Client: The target is a Caenorhabditis nucleoside-diphosphate kinase: MTTVGSQNALKFLVVLKPEIVAHRVLAQVALSELRSNGIEIEEMRQMKISGSLAKQLYAQHQGKFFYDRLVRHISSGPVIAMRVSGNARKCIGSSRLWPRLEPTVQPIRQRFALSDVRNVAHASDEDAAEKELQLFELI

The starting minibinder is: GEEIRRAMDEFELLEGDAAEKAFRGADAEKMQKRIKKYAKIKDPKDKPFADFYIRVLEEVLKVEQ

The predicted pose of the binder on its target:
């Protein structure tokens, strides 16, 4: 049930990456962390991302040294793509893993990311959220 | 910033696939083997990234309990 217009109730794309989805418990851990941080998961779809879709998702990184590995990684196996209510980036954490954050409470990436590529999840920026959700047919 | 990301990327080219395979498989023995390997890395260029991988693999092992 919504009481506010859709423009003020921002929706975001979150994609759990293949290394998380393949692990027997980590997908559940990630979903639990989102919920415990007040993020509502409105729609969820397990899918495999094509190379073409991955290139569109990561178009702003074209030309960077890690771009090809981002595309290859996110399309390397099943993912869980979600429309969420609320900005999940704080819970998931910064794409910058270095230097290490203070240790008392760690965002999901600080706990489980292996690199800037193998970094648990993609979470849309506020500016790109609507376009990325449309790209994934989640709105 | 970007210099550190590039150095991490170079370490990942060497070690990332093997670490991820152990990670994805939820294979505690393989993860512990990777941790032992990374604990032996003493080269100052690689050591911070090896320590980072150790921490992540240990956190995954902890969550599996």
């Amino acid at each position: 049930m919504t009481t506010v217009g859709s423009q003020n109730a921002l929706k975001f794309l979150v994609v759990l990456k293949p290394e998380i989805v393949a692990h027997r418990v980590l997908a559940q851990v990630a979903l639990s962390e989102l919920r415990s941080n007040g993020i509502e998961i409105e729609e969820m779809r397990q899918m495999k991302i094509s190379g073409s879709l991955a290139k569109q998702l990561y178009a702003q990184h074209q030309g960077k040294f890690f771009y090809d590995r981002l595309v290859r990684h996110i399309s390397s196996g099943p993912v869980i793509a979600m429309r969420v209510s609320g900005n999940a980036r704080k819970c998931i954490g910064s794409s910058r893993l270095w230097p290490r954050l203070e240790p008392t409470v760690q965002p999901i990436r600080q706990r489980f990311a292996l690199s800037d590529v193998r970094n648990v999840a993609h979470a849309s920026d506020e500016d790109a959220a609507e376009k990325e959700l449309q790209l994934f047919e989640l709105i | 910033g970007e210099e550190i990301r590039r150095a991490m990327d170079e370490f990942e080219l060497l070690e990332g696939d093997a670490a991820e395979k152990a990670f994805r498989g939820a294979d505690a023995e393989k993860m512990q083997k990777r941790i032992k390997k990374y604990a032996k890395i003493k080269d100052p260029k690689d050591k911070p990234f090896a320590d980072f991988y150790i921490r992540v693999l240990e956190e995954v092992l902890k969550v599996e309990q």

Consultant: All the structures and binding outcomes here are computed rather than measured.

Client: Should I expect F23→L with P48→K to boost binding in the first round?

Consultant: No, expect a decline. The binder's F23, on helix 1, rests against the target's E19, I20, L26 and L114, while its P48, on helix 3, meets target W98. The variant has no reliable modelled placement, and the edits' effects can't be separated. The starting design remains the reference, meaning the best so far, on which each round builds.

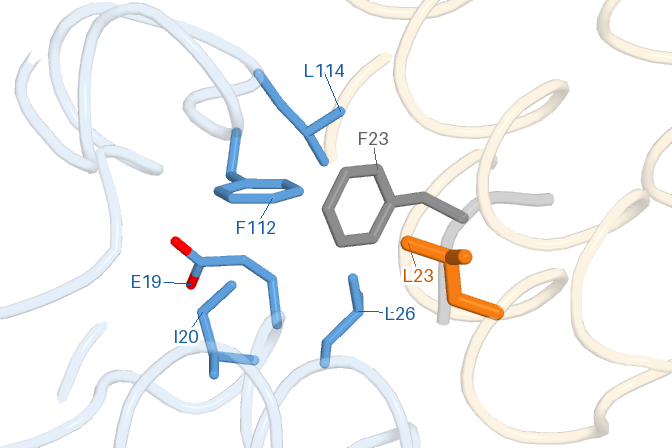
F23→L is shown with the old side chain gray, the new one orange, and target E19, I20, L26, F112 and L114 blue. Only one of the repeated predictions is pictured each time, with dashes for its possible hydrogen bonds; only those that persist from model to model count as bonds in the text.

Client: Compared with the reference, does F23→I improve binding?

Consultant: No, predicted binding declines sharply. Isoleucine is hydrophobic but shorter than phenylalanine, so this design may depend on the ring's reach across the target. The variant's position is too uncertain to confirm that, and the edit is dropped.

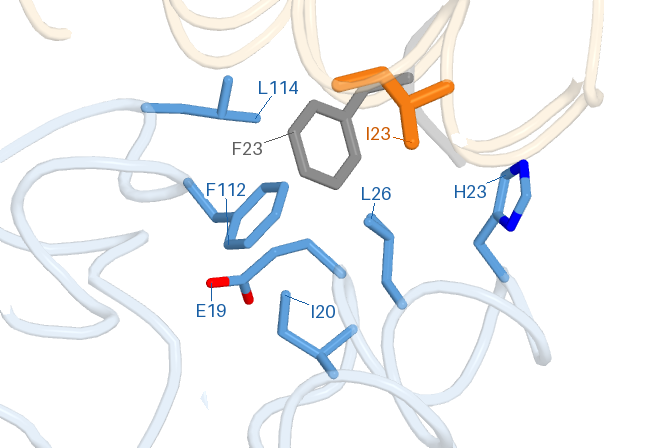
F23→I is shown with target E19, I20, H23, L26, F112 and L114.

Client: Describe how the variant with L13→Q and E20→D binds.

Consultant: It is predicted to bind much more tightly and becomes the reference. Binder Q13 lies against target R69, as leucine does. The shorter D20 keeps the salt bridge to target R118 while withdrawing from the like-charged target E19. Elsewhere, binder R24 gains a hydrogen bond to the target's S76 backbone, and binder R55 loses one to the target's Q110 backbone. Reduced repulsion is a plausible reason, though neither edit is tested alone.

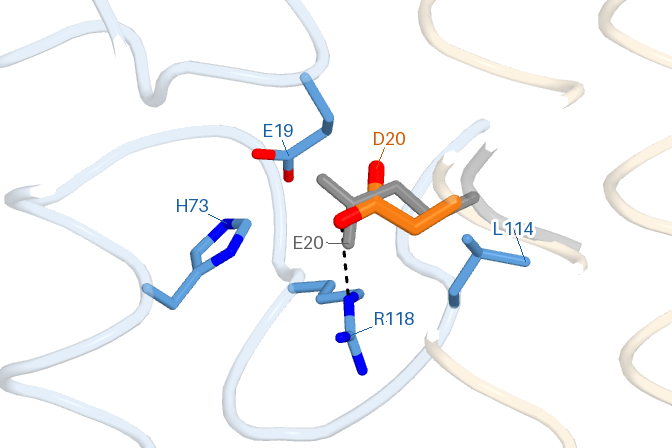
E20→D is shown with target E19, H73, L114 and R118.

Client: Is the E59→W variant a stronger binder?

Consultant: No, it's predicted to be far weaker, so E59 stays. This helix 3 glutamate sits against target R111 and F112 and forms a salt bridge with that arginine. Tryptophan removes the charge and adds bulk, either of which could hurt, but there is no dependable bound structure to inspect.

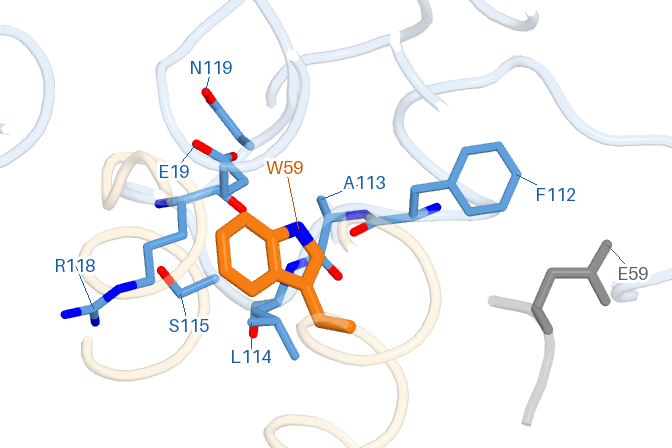
E59→W is overlaid on the earlier design's pose, with target residues including F112, A113 and L114.

Client: What's the verdict on Y53→M with E64→G?

Consultant: Unfavourable, with much weaker predicted binding, so neither is kept. On helix 3, Y53 contacts target L114 and E64 hydrogen-bonds to target H23. Methionine lacks the ring, and glycine removes a side chain and tends to loosen helices. The variant can't be placed with confidence, leaving the cause open.

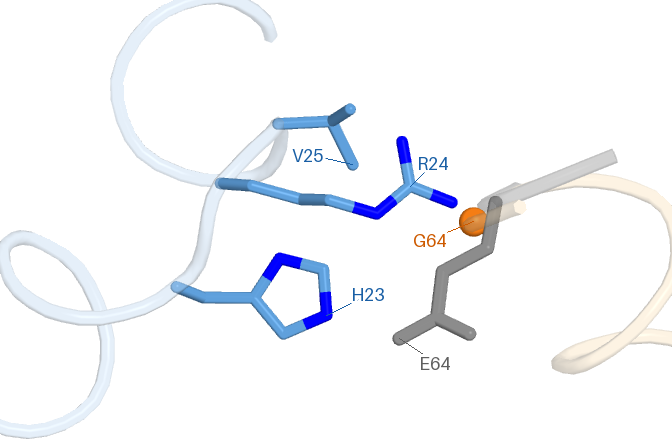
E64→G is overlaid on the earlier design's pose, with target H23, R24 and V25.

Client: I'm deciding whether to order F52→H. Does it bind better or worse than the reference?

Consultant: Better; predicted binding improves, and H52 carries forward. Histidine preserves this helix 3 position's packing against target L97, W98 and L114 and adds a hydrogen bond to the target's A113 backbone. A ring that both packs and satisfies a polar backbone group probably suits this spot, even though binder R24 now approaches the like-charged target R118.

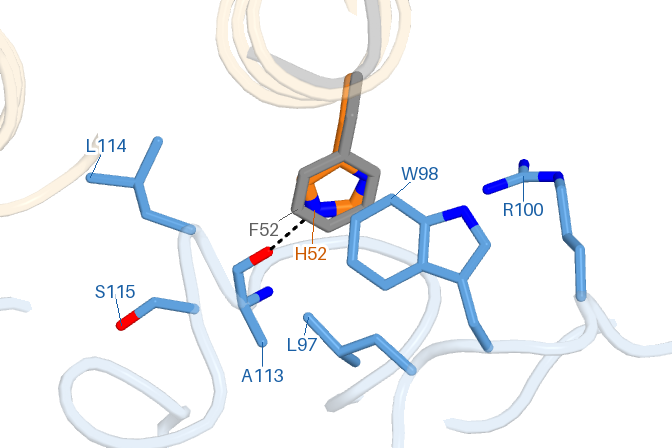
F52→H is shown with target L97, W98, A113 and L114.

Client: Should I expect I4→F with G16→D to boost binding?

Consultant: No, expect a steep decline. Both lie on helix 1, where F4 touches target W98 just as isoleucine does. G16 only grazes target R118, whereas D16 forms salt bridges with target R69 and R118. However, binder E12 loses its packing against that R118. The extra acid may compete for arginines already engaged, or the larger F4 may fit poorly. Neither edit is kept.

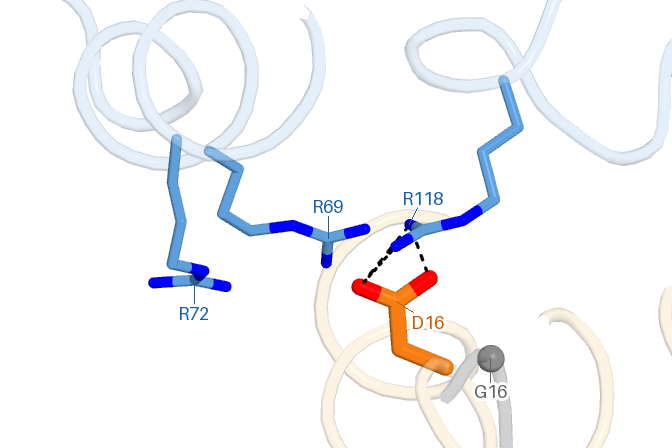
G16→D is shown with target R69, R72 and R118.

Client: Against the reference, does the F23→K version have improved binding?

Consultant: No, computed binding falls greatly, so F23 stays. Lysine retains contact with target L26 and makes a backbone hydrogen bond with target H23, but gives up target E19, I20 and L114. Binder R24 also loses its hold on target P18 and S76. A charged, flexible side chain seems ill suited to this largely hydrophobic patch.

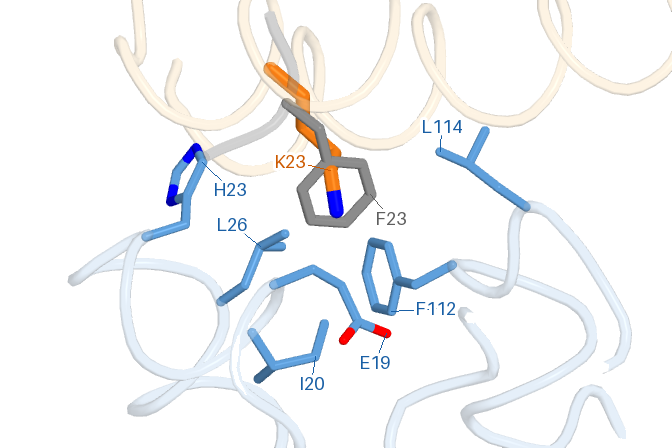
F23→K is shown with target E19, I20, H23, L26 and L114.

Client: Describe how R5→D compares with the reference.

Consultant: It is expected to bind about as the reference does, so R5 stays. On helix 1, arginine pairs with target D116. Aspartate pairs with target R96 instead, while sitting near the like-charged D116. With both charges on offer, this part of the target apparently accommodates either partner.

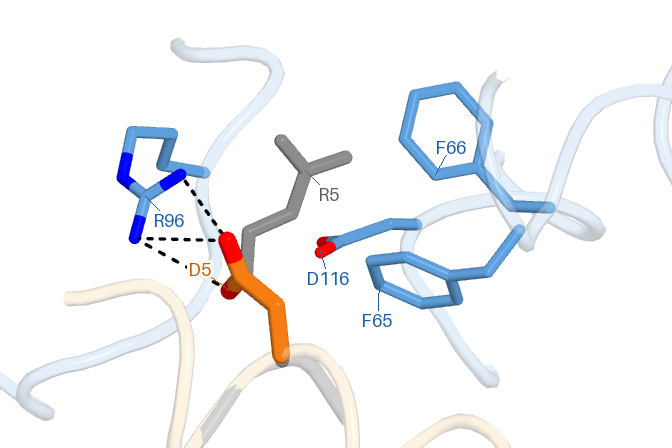
R5→D is shown with target F65, F66, R96 and D116.

Client: Is the Y53→L variant a stronger binder?

Consultant: No, it's modelled as far weaker and is set aside. Leucine still touches target L114, but binder H52 and V56 both lose contact with that residue. This suggests that the tyrosine helps hold its stretch of helix 3 in position around L114, which takes more than hydrophobic character.

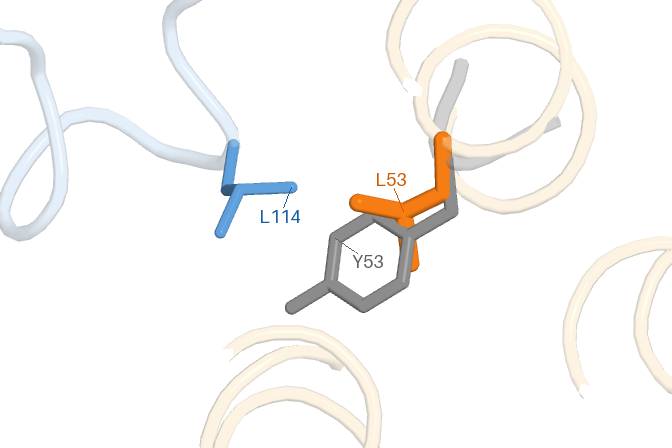
Y53→L is shown with target L114.

Client: What's the verdict on E12→D?

Consultant: Favourable: predicted binding improves, and D12 joins the reference. Both acids nestle against target R69, S115 and R118, with salt bridges to the arginines and a hydrogen bond to the serine. Further along helix 1, A19 gains contact with target L114, and binder R24 no longer sits close to target R118. The shorter side chain may let the helix settle better while preserving its polar network.

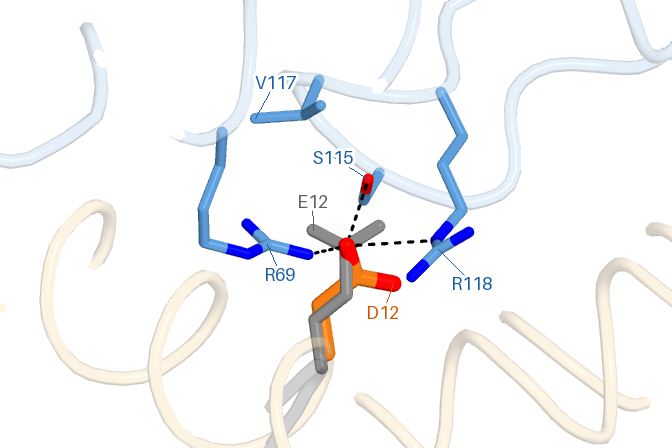
E12→D is shown with target R69, S115, V117 and R118.

Client: If I order D9→Q, does it bind better or worse?

Consultant: Worse; predicted binding drops, so D9 stays. Glutamine at this helix 1 site keeps contact with target F65 and R69 and reaches target F66, but the salt bridge to R69 becomes a neutral hydrogen bond. Binder D12 also stops packing against that arginine. Charge appears to matter more here than added surface.

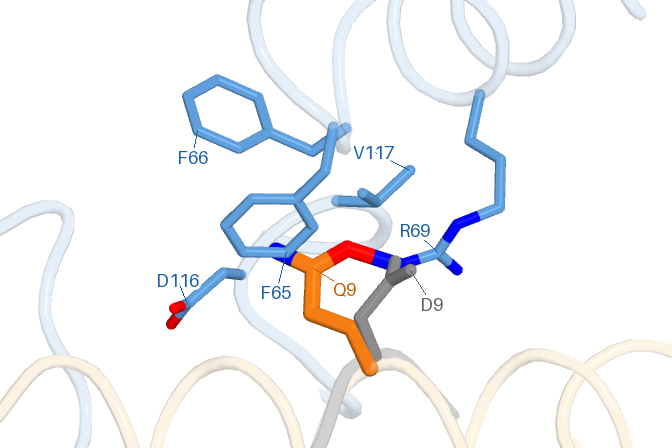
D9→Q is shown with target F65, F66 and R69.

Client: Should I expect a boost from F23→Y?

Consultant: No, expect essentially no change. Tyrosine keeps the ring's contacts with target E19, I20, L26 and L114 and adds a hydrogen bond to the target's F112 backbone. Binder E64 gains a salt bridge to target R24, while binder V60 loses contact with target F112. The gains and loss may offset each other, and the reference keeps F23.

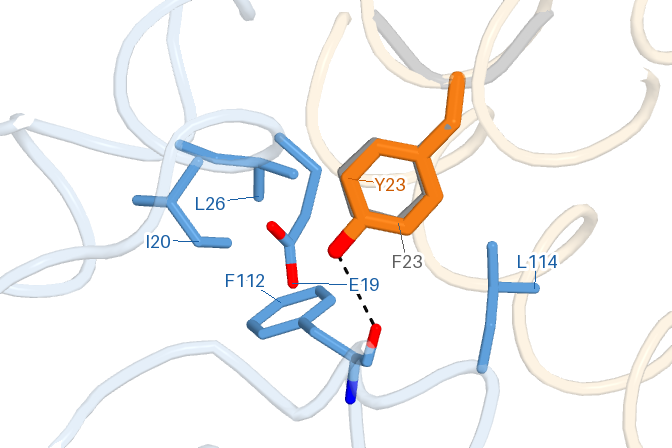
F23→Y is shown with target E19, I20, L26, F112 and L114.

Client: Does E59→P improve binding over the reference?

Consultant: No, modelled binding declines severely, and the edit is dropped. Proline makes no lasting contact with the target, forfeiting the salt bridge to its R111. Binder H52, V60 and V63 also lose contact with target L97, H23 and F112, respectively. Proline probably distorts helix 3, and like tryptophan it can't supply the negative charge.

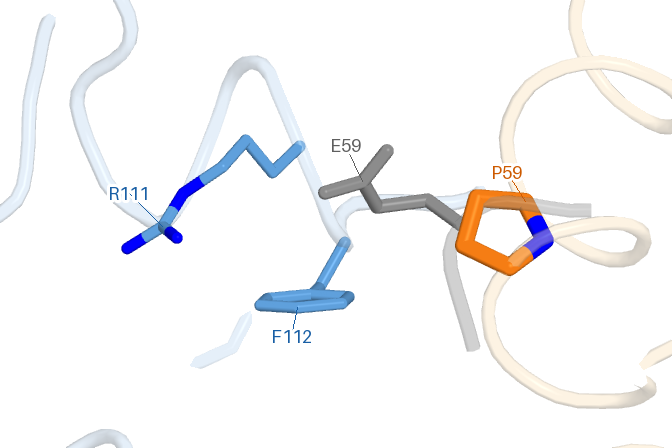
E59→P is shown with target R111 and F112.

Client: Describe how the variant with G16→D and V60→T binds.

Consultant: It is predicted to bind much more weakly than the reference, which stands. D16 forms salt bridges with target R69, R72 and R118, but binder D17 loses its own bridge to R118, and binder D20 no longer packs there. On helix 3, V60 touches target H23, L26 and F112, while the more polar threonine retains only L26. Both rounds with G16→D disturb existing R118 contacts, though neither isolates that edit.

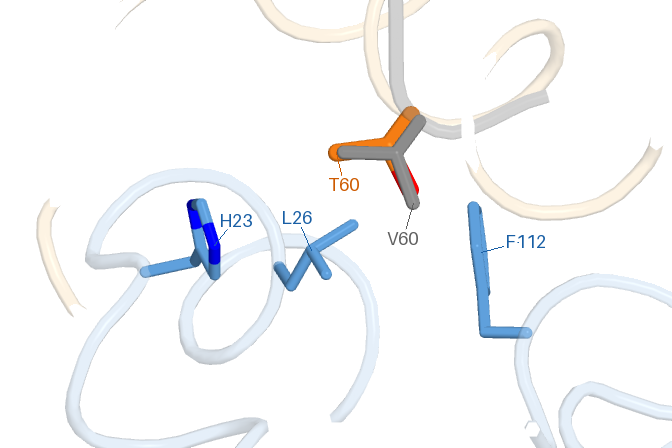
V60→T is shown with target H23, L26 and F112.

Client: Is the variant with M8→H and F23→I a stronger binder?

Consultant: Yes, it's predicted to be stronger, and both edits carry forward. M8, on helix 1, lies against target W98, S115 and D116. Histidine keeps the first two and adds hydrogen bonds to target W98 and the target's L114 backbone. I23 retains only L114 from the phenylalanine's partners. The new hydrogen bonds may compensate, since F23→I alone fares badly in the starting design. But other positions now differ too, and M8→H is never tested alone, so the credit stays with the pair.

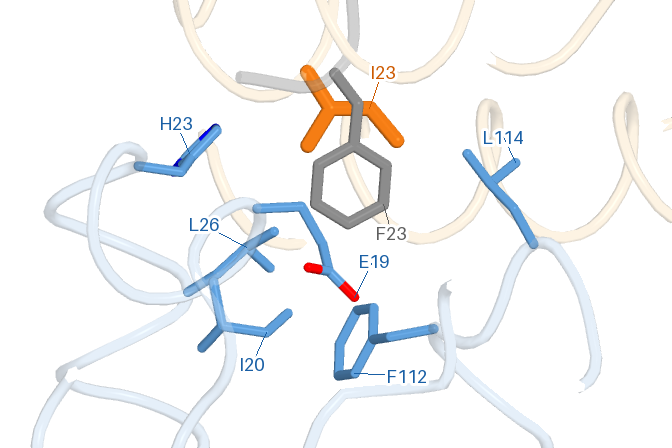
F23→I is shown with target E19, I20, H23, L26, F112 and L114.

Client: What's the verdict on R55→E?

Consultant: Neutral. Predicted binding is about unchanged, so R55 stays. On helix 3, arginine sits against the like-charged target R100. Glutamate forms a salt bridge there, and binder H52 regains contact with target L97. These contacts don't explain why there is no gain.

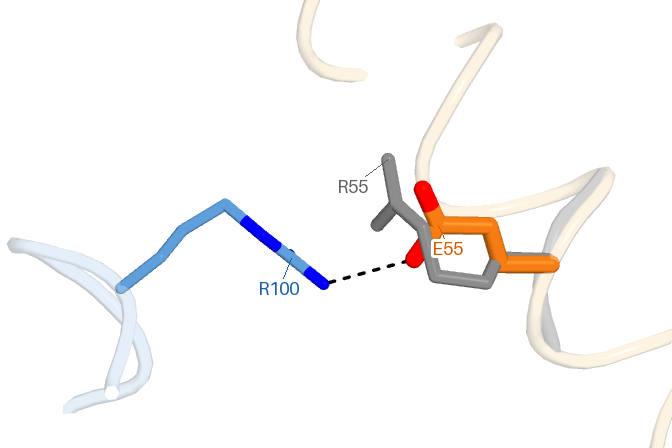
R55→E is shown with target R100.

Client: I'm considering ordering R6→D. Does it bind better or worse?

Consultant: Worse; expected binding drops, and R6 stays. This helix 1 arginine leans on target F65, which aspartate scarcely reaches. Binder E2 gains a salt bridge to target R109, but binder I4 leaves target W98, and binder H8 loses its hydrogen bonds to the target. The long side chain may help seat the start of the helix.

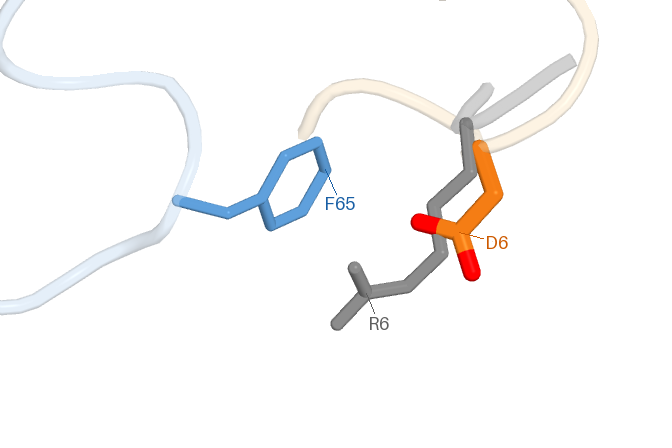
R6→D is shown with target F65.

Client: Which design is best overall?

Consultant: The one carrying M8→H, E12→D, L13→Q, E20→D, F23→I and F52→H. It has a confidently modelled interface and is predicted to bind far better than the start: GEEIRRAHDEFDQLEGDAADKAIRGADAEKMQKRIKKYAKIKDPKDKPFADHYIRVLEEVLKVEQ

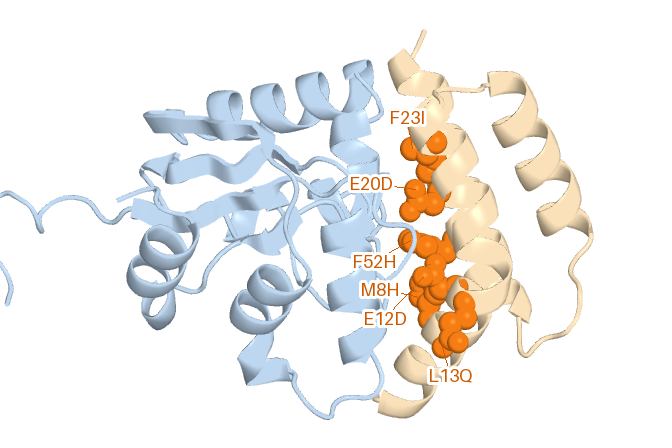
The final complex shows the target in pale blue and the binder in pale orange, with side chains that differ from the start as orange spheres.

Client: What does this target want from a binder?

Consultant: The predictions favour an acidic face on helix 1, with D9, D12, D17 and D20 engaging target R69 and R118. Aspartate is preferred over glutamate at binder position 12, and over glutamine at 9. They also favour rings around target W98, A113 and L114: tyrosine at binder position 53 and a hydrogen-bonding histidine at 52. Position 23 suits a hydrophobic side chain, either an aromatic one or isoleucine in the later design with H8. Along helix 3, the best design keeps E59 paired with target R111, and V56, V60 and V63 against target F112.

The predictions discourage lysine at binder position 23, leucine at 53, tryptophan or proline at 59, and aspartate at 6, where arginine reaches target F65. Aspartate at 16 is suspect, though seen only alongside other edits. Charge reversals at 5 and 55 make little predicted difference, so weigh any new salt bridge against what happens to the contacts around it.